The binder covers a patch of prefoldin subunit 4, from Endopterygota, where a helix bearing acidic and nonpolar side chains lies beside largely hydrophobic strands.

Target: MSSKSDTKNKGTFQPDSDVHITIDDQMKINKFANYNAKVEDLKEELKIKQNELKNLEEAGDEIELLDDDTLIPFLIGEVFMSHDLSRTQELLVEAKEKKKQEIENIQKLSKDIQDKMGELKAHLYGRFGSNIYLENDE

Starting minibinder: SNLEVLEKIIEFARELVKNKPELTAEEFREIVKEILEKLKEEGFTFDAEEEKNVRAWIRILIRLIQAYRIRAQ

Backbone model:
């Protein structure tokens, strides 16, 4: 397991390589690393949002088992409000839809970034071949 | 009153999940049990049907608090 930063020594480069690392190449390597970090952050945010949606769905399931005359406090911001069952169910539907939209937005952004990472990887691999590693397995 | 019970459930749930952004199934069950015990220590009494309803309320309110992720600074 050799360091990629050391691939510039004679032991890891092809003898007749005349490909130079340009400033543009270095910028693309840095951008790939930044995108990879962002994708990992988005994956963590996605897990959090999916758990929040699961909790909303489970709250909805529990509410369906309640008697019709039960008052239910509901969180709106940091203010608790007491609502009848029908209103609480409406607010819960709205909250679930909002959370689903947030999840879809995160998934779309993650996919867009992964596509850009793929383009950067293809370009850099085409320039440097096996002399470069763009994985996060370190 | 029912509102008084619900306000206490919210108070206890917020305190108990304050620094726990996620709960395992076991942690969830333990917190439900602990909140019910705290309500009884406060002087609330429940027959069997009331206790079933209170447990449902505790589960709902923990889920809502977790879904909105309101934490103290």
């Amino acid at each position: 397991m050799s360091s990629k930063s050391d691939t510039k020594n004679k032991g890891t480069f092809q003898p007749d390589s005349d490909v130079h690392i340009t400033i543009d190449d270095q910028m693309k390597i840095n951008k790939f690393a930044n995108y990879n970090a962002k994708v990992e952050d988005l994956k963590e945010e996605l897990k959090i949002k999916q758990n929040e949606l699961k909790n909303l769905e489970e709250a909805g399931d529990e509410i369906e088992l309640l008697d019709d005359d039960t008052l239910i406090p509901f969180l709106i911001g940091e203010v608790f409000m007491s609502h009848d069952l029908s209103r609480t169910q409406e607010l819960l539907v709205e909250a679930k839809e909002k959370k689903k939209q947030e999840i879809e937005n995160i998934q779309k952004l993650s996919k867009d970034i992964q596509d850009k990472m793929g383009e950067l990887k293809a370009h850099l691999y085409g320039r440097f071949g096996s002399n470069i590693y763009l994985e996060n397995d370190e | 009153s029912n509102l008084e019970v619900l306000e206490k459930i919210i108070e206890f749930a917020r305190e108990l999940v304050k620094n726990k952004p996620e709960l395992t199934a076991e942690e969830f069950r333990e917190i439900v049990k602990e909140i019910l015990e705290k309500l009884k220590e406060e002087g609330f009494t429940f027959d069997a049907e009331e206790e079933k309803n209170v447990r449902a309320w505790i589960r709902i309110l923990i889920r809502l608090i977790q879904a909105y992720r309101i934490r103290a600074q």

Every structure and outcome here is a computed view of the interface, not a laboratory measurement. Each mutant is made from and compared with the template, the best design so far. Residues belong to the binder unless marked as the target's.

What does L6->I do in the first helix?

Prediction: The effect is neutral, and the template stays. Either isomer rests against target P73. Elsewhere, R14, R69 and I70 lose interactions with the target, at no evident net cost.

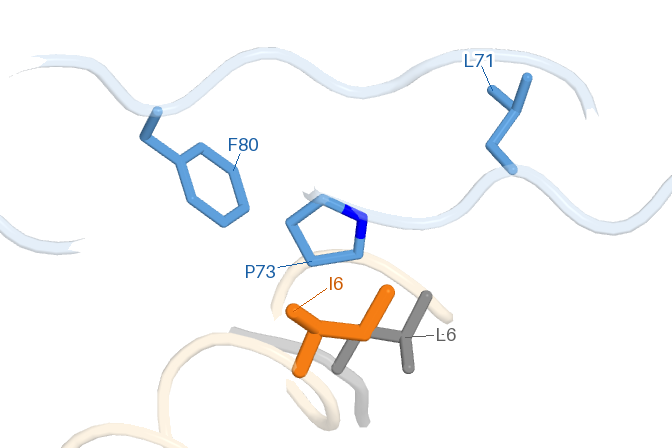
L6->I beside target L71, P73 and F80, with the old side chain gray, the new one orange and target residues blue. Throughout, dashed lines are the polar contacts of just the one model drawn; the description keeps to bonds found in a majority of the models.

How does W57->Y + R59->E fare in the third helix?

Prediction: The effect is negative, with no reliable placement of the binder. W57 lay against target L66 and T70, and R59 formed a salt bridge with target E62. Reversing that charge may cause repulsion, though the smaller ring could also matter.

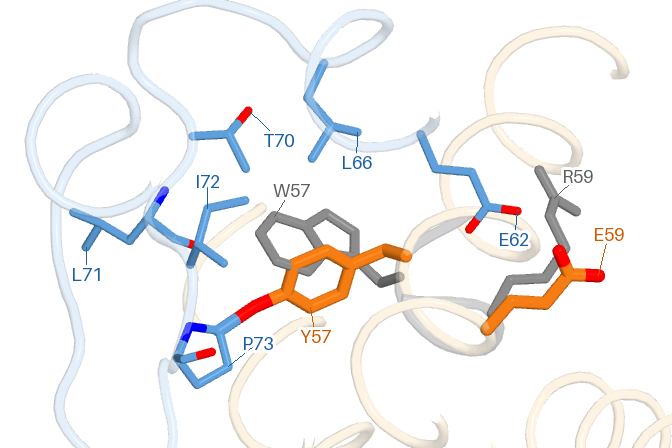
W57->Y + R59->E near target E62, L66 and T70.

What follows from R63->Y + Y68->F?

Prediction: A positive effect makes this the template. Y63 trades arginine's hydrogen bond and salt bridge for packing along target N55, E58, A59 and E62. In the loop after the third helix, F68 keeps target L75 and exchanges target F74 for L56. Both rings plausibly suit these surfaces, but this mutant cannot separate their contributions.

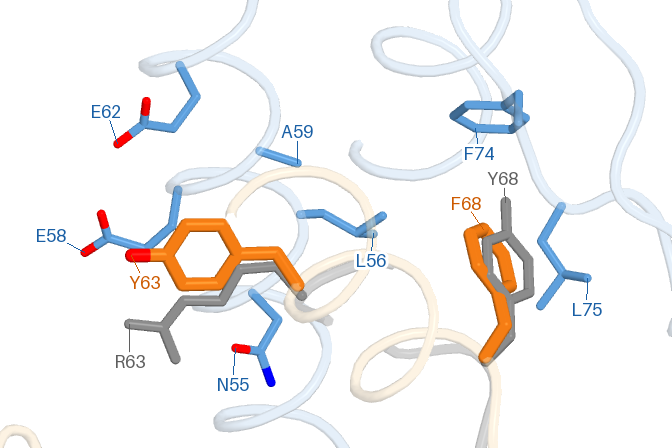
R63->Y + Y68->F with target N55, L56, E58 and L75.

How does the new template respond to L3->E + L64->Q?

Prediction: The effect is strongly negative, leaving the pose uncertain. L3 had no lasting target contact, whereas L64 sat against target A59 and F74. Losing that nonpolar packing may be costly in this template.

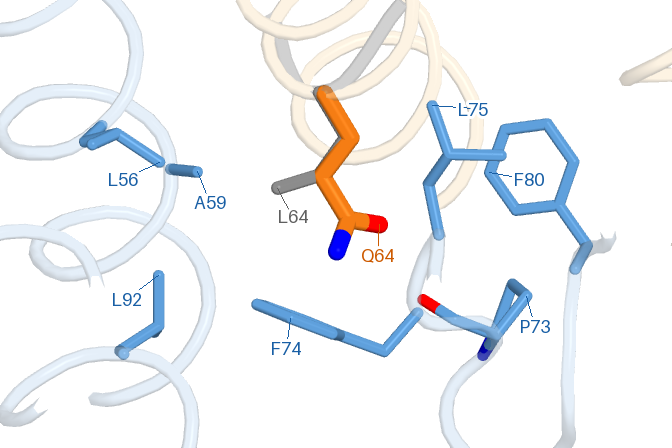
L64->Q overlaid on the template's pose, near target A59, F74 and F80.

What if F68->Y restores the hydroxyl alone?

Prediction: This has a large negative effect, and no dependable pose emerges. F68 touched target L56 and L75, hydrophobic neighbours that may accommodate a hydroxyl poorly. With Y63 present, phenylalanine is clearly preferred.

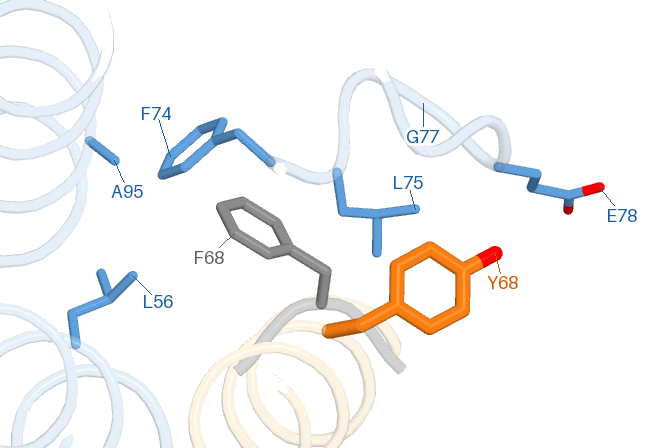
F68->Y overlaid on the template's pose, near target L56 and L75.

What comes of E15->K + L64->Q?

Prediction: The effect is strongly negative, with the binder's position unresolved. E15 made no persistent target contact. Suspicion falls again on replacing leucine beside target A59 and F74, although neither glutamine mutant isolates that mutation.

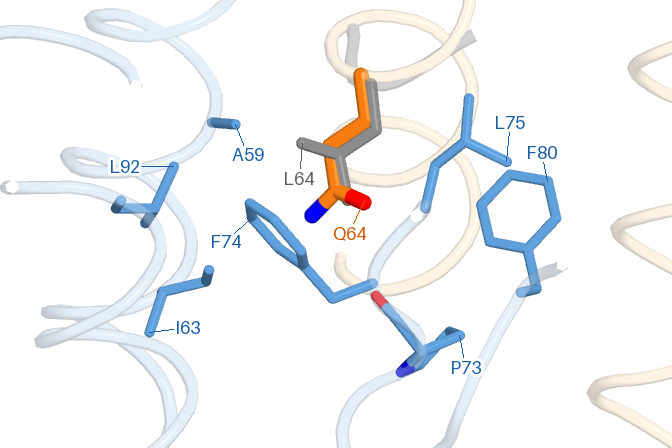
L64->Q overlaid on the template's pose, among target A59, P73 and F74.

Where does I60->T + F68->H lead?

Prediction: To a strongly negative effect, without a trustworthy pose. I60 met target E62 and I63, while F68 met target L56 and L75. Both replacements are smaller and more polar, so either could erode hydrophobic packing.

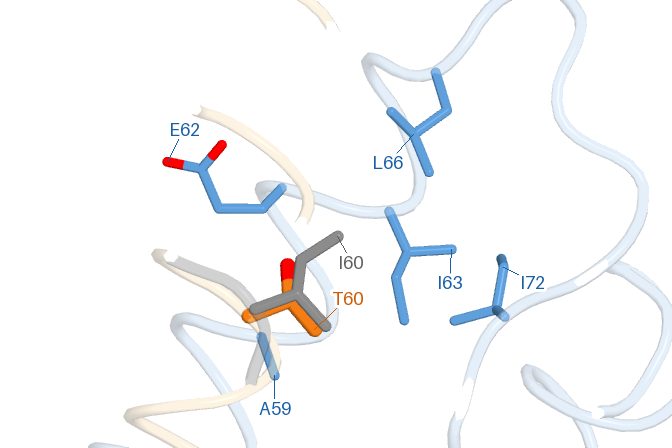
I60->T overlaid on the template's pose, by target E62, I63 and L66.

What happens with Y63->S + L64->W?

Prediction: The effect is sharply negative, and the binder cannot be placed reliably. Serine cannot cover the target helix as tyrosine did, and tryptophan may crowd the space by target A59 and F74.

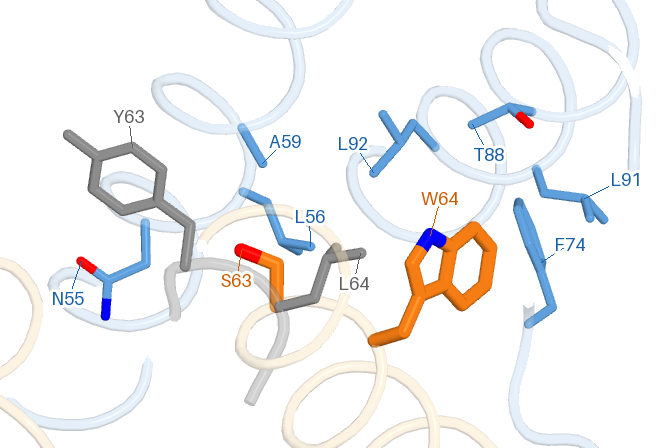
Y63->S + L64->W with target N55, A59 and F74.

How does the loop take F68->P?

Prediction: A large negative effect results, with no settled pose. Proline removes the aromatic ring that met target L56 and L75 and also restricts the backbone. Either could be responsible.

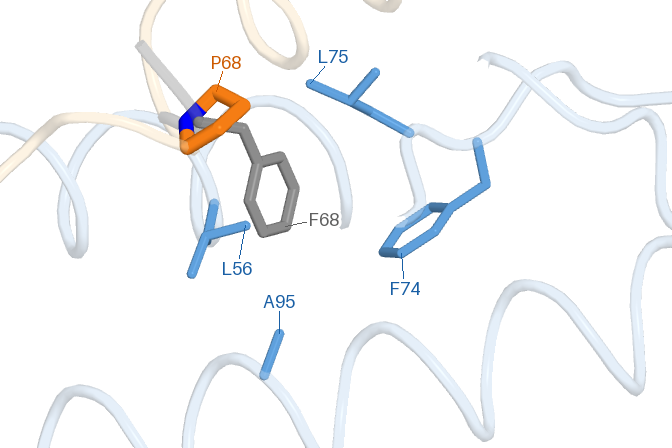
F68->P overlaid on the template's pose, beside target L56 and L75.

What does I60->L + Y63->R produce?

Prediction: Its effect is negative. L60 retains target E62 and I63 and adds target A59. R63 hydrogen-bonds to target N55 but lacks tyrosine's packing against target N55 and E62. Reduced coverage may explain the decline, though leucine's different branching could contribute.

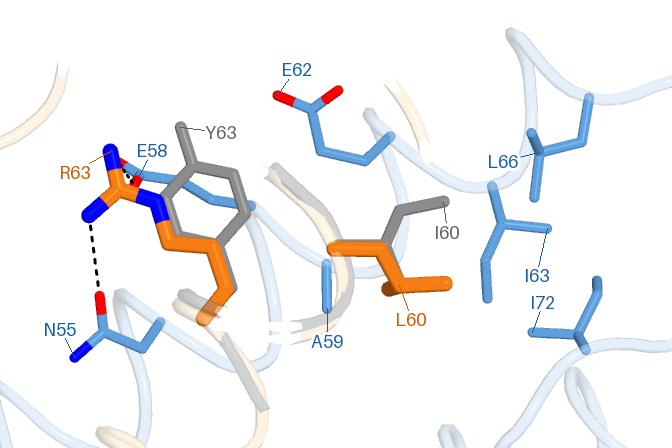
I60->L + Y63->R along target N55, A59, E62 and I63.

What about L3->E + L6->I + A56->I?

Prediction: The effect is positive, and all three enter the template. The contacts do not explain why: position 3 still has no stable partner, I6 stays on target P73, and position 56 still only grazes target E62 and L66.

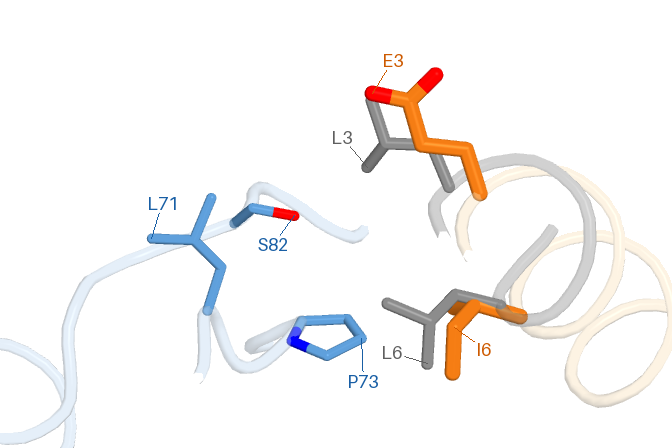
L3->E + L6->I near target L71, P73 and S82.

What does L64->Q do by itself here?

Prediction: This time the effect is positive, and Q64 is kept. It gives up target A59, retains target F74 and F80, and hydrogen-bonds to the backbone of target P73 and L75. Those bonds plausibly repay the cost of burying an amide. I56 also settles against target E62 and L66. Only I6 and I56 distinguish this design from the earlier L3->E + L64->Q mutant, so glutamine's value appears to depend on the surrounding sequence.

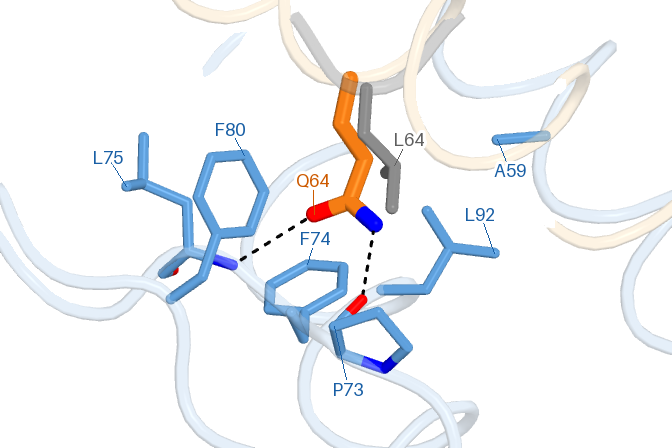
L64->Q with target P73, F74, L75 and F80.

How does L61->K + Q66->L turn out?

Prediction: The effect is heavily negative, and the pose becomes uncertain. L61 lay against target P73 and F80, and Q66 against target N55. Putting a charge on the hydrophobic strand surface is the likelier culprit, though it is not isolated.

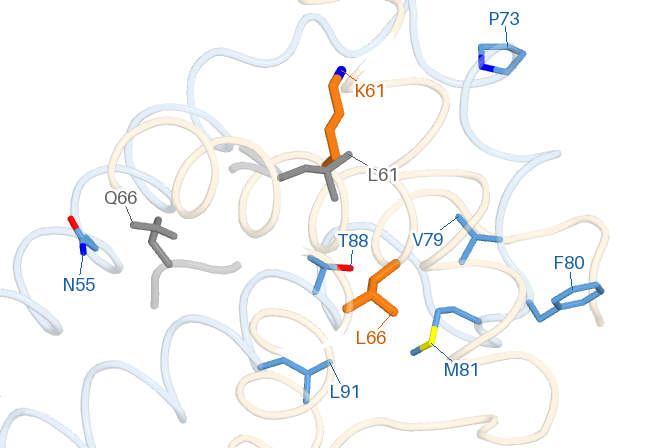
L61->K + Q66->L near target N55, P73 and F80.

What results from E3->A + F68->Y?

Prediction: A strongly negative effect. Neither residue at position 3 holds a target contact. F68 reached target L56, F74, L75 and A95, of which Y68 keeps only L75, again suggesting that the hydroxyl disturbs the fit.

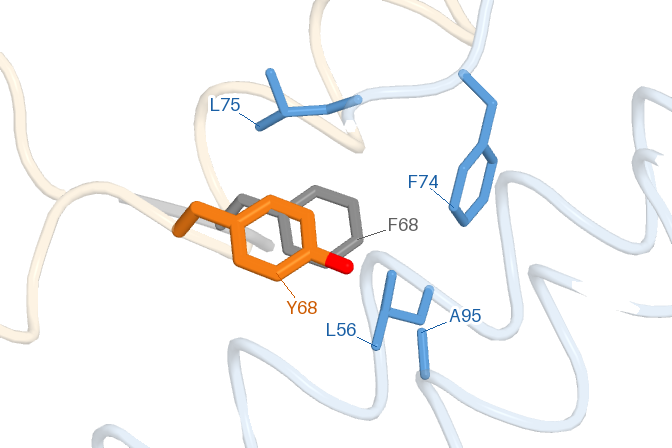
F68->Y among target L56, F74, L75 and A95.

How does L61->V + R69->G compare?

Prediction: With a positive effect, it becomes the template. The smaller valine still meets target P73 and F80, while glycine removes an arginine that merely brushed target E52. Elsewhere, R14 gains a hydrogen bond to the backbone of target E78. Trimming either side chain may let the binder seat better.

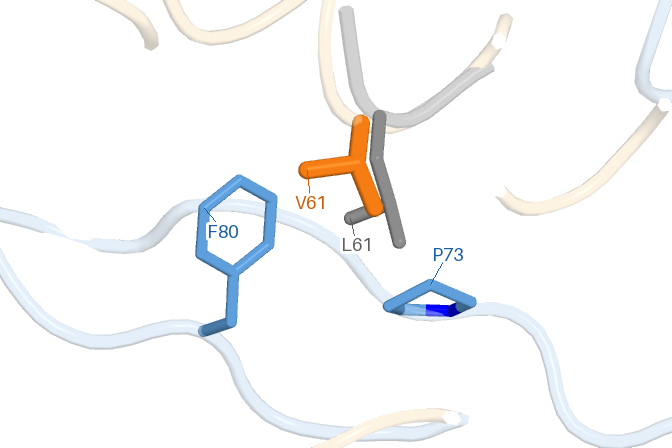
L61->V beside target P73 and F80.

What if Y63->R + Q64->L + F68->Y brings back the starting residues?

Prediction: The net effect is negative. R63 recovers its hydrogen bond to target N55 and salt bridge with target E58, and Y68 rests on target L56 and L75. These gains may not offset losing Q64's backbone hydrogen bonds and Y63's contact with target E62.

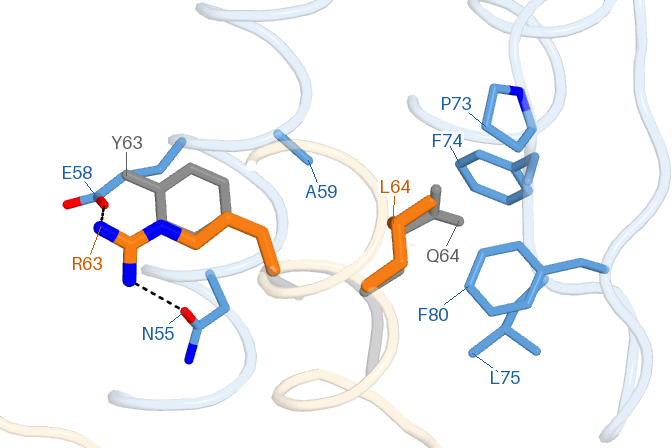
Y63->R + Q64->L with target N55, E58, P73 and L75.

What is the consequence of R14->N + G69->I?

Prediction: The effect is negative. The shorter N14 loses both the hydrogen bond to target E78's backbone and the packing against target F80. Position 69 has no regular partner before or after, so arginine's lost reach is the more likely cause.

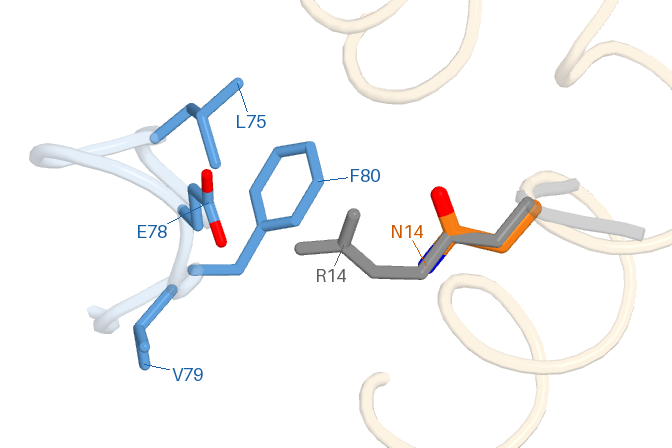
R14->N near target E78, V79 and F80.

What does N53->I + W57->Q + Q66->L bring?

Prediction: The effect is roughly neutral, so the template stands. I53 only skims target L66, where N53 packed. Q57 loses target T70 but preserves the hydrogen bond to target L71's backbone, and binder L66 still meets target N55. New contacts, I6 with target L71 and I60 with target I72, may balance the losses.

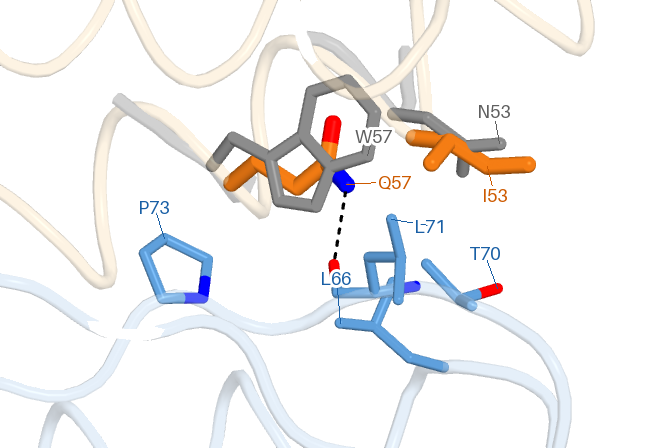
N53->I + W57->Q by target L66, T70 and L71.

The best design, predicted to be far better than the start and modelled with a confident interface, carries L3->E + L6->I + A56->I + L61->V + R63->Y + L64->Q + Y68->F + R69->G.

Final sequence: SNEEVIEKIIEFARELVKNKPELTAEEFREIVKEILEKLKEEGFTFDAEEEKNVRIWIRIVIYQIQAFGIRAQ

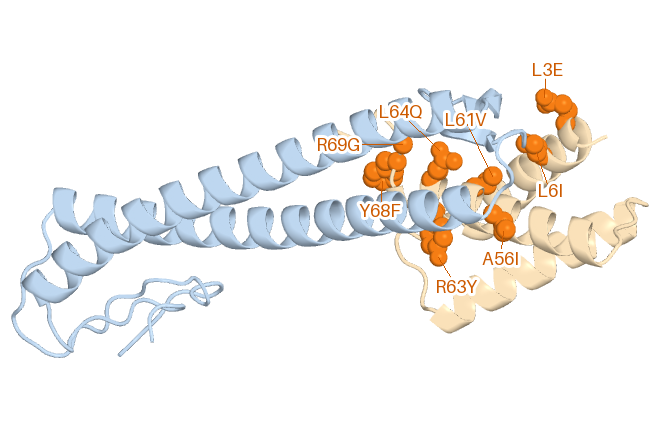
The final complex, with the target pale blue, the binder pale orange and side chains that differ from the start as orange spheres.

Against this target, the predictions favor an interface carried mainly by the binder's third helix. Along the target helix, they favor aliphatic I56 and I60, aromatic Y63, and a positive R59 opposite target E62. Over target P73 and F80, they favor nonpolar side chains such as I6, I10 and V61. Polar groups suit the strand region where they reach backbone: Q64 to target P73 and L75, R14 to target E78, and tryptophan or glutamine at 57 to target L71. Q64 is favored only in designs that also carry I6 and I56. Phenylalanine is preferred at 68, although its faint final contacts do not explain why.

The predictions disfavor tyrosine or proline at 68. With less certainty, because these mutations come paired with others, they also argue against an acid at 59, a polar residue at 60, a charge at 61, serine or arginine at 63, tryptophan at 64, histidine at 68 and a shorter side chain at 14.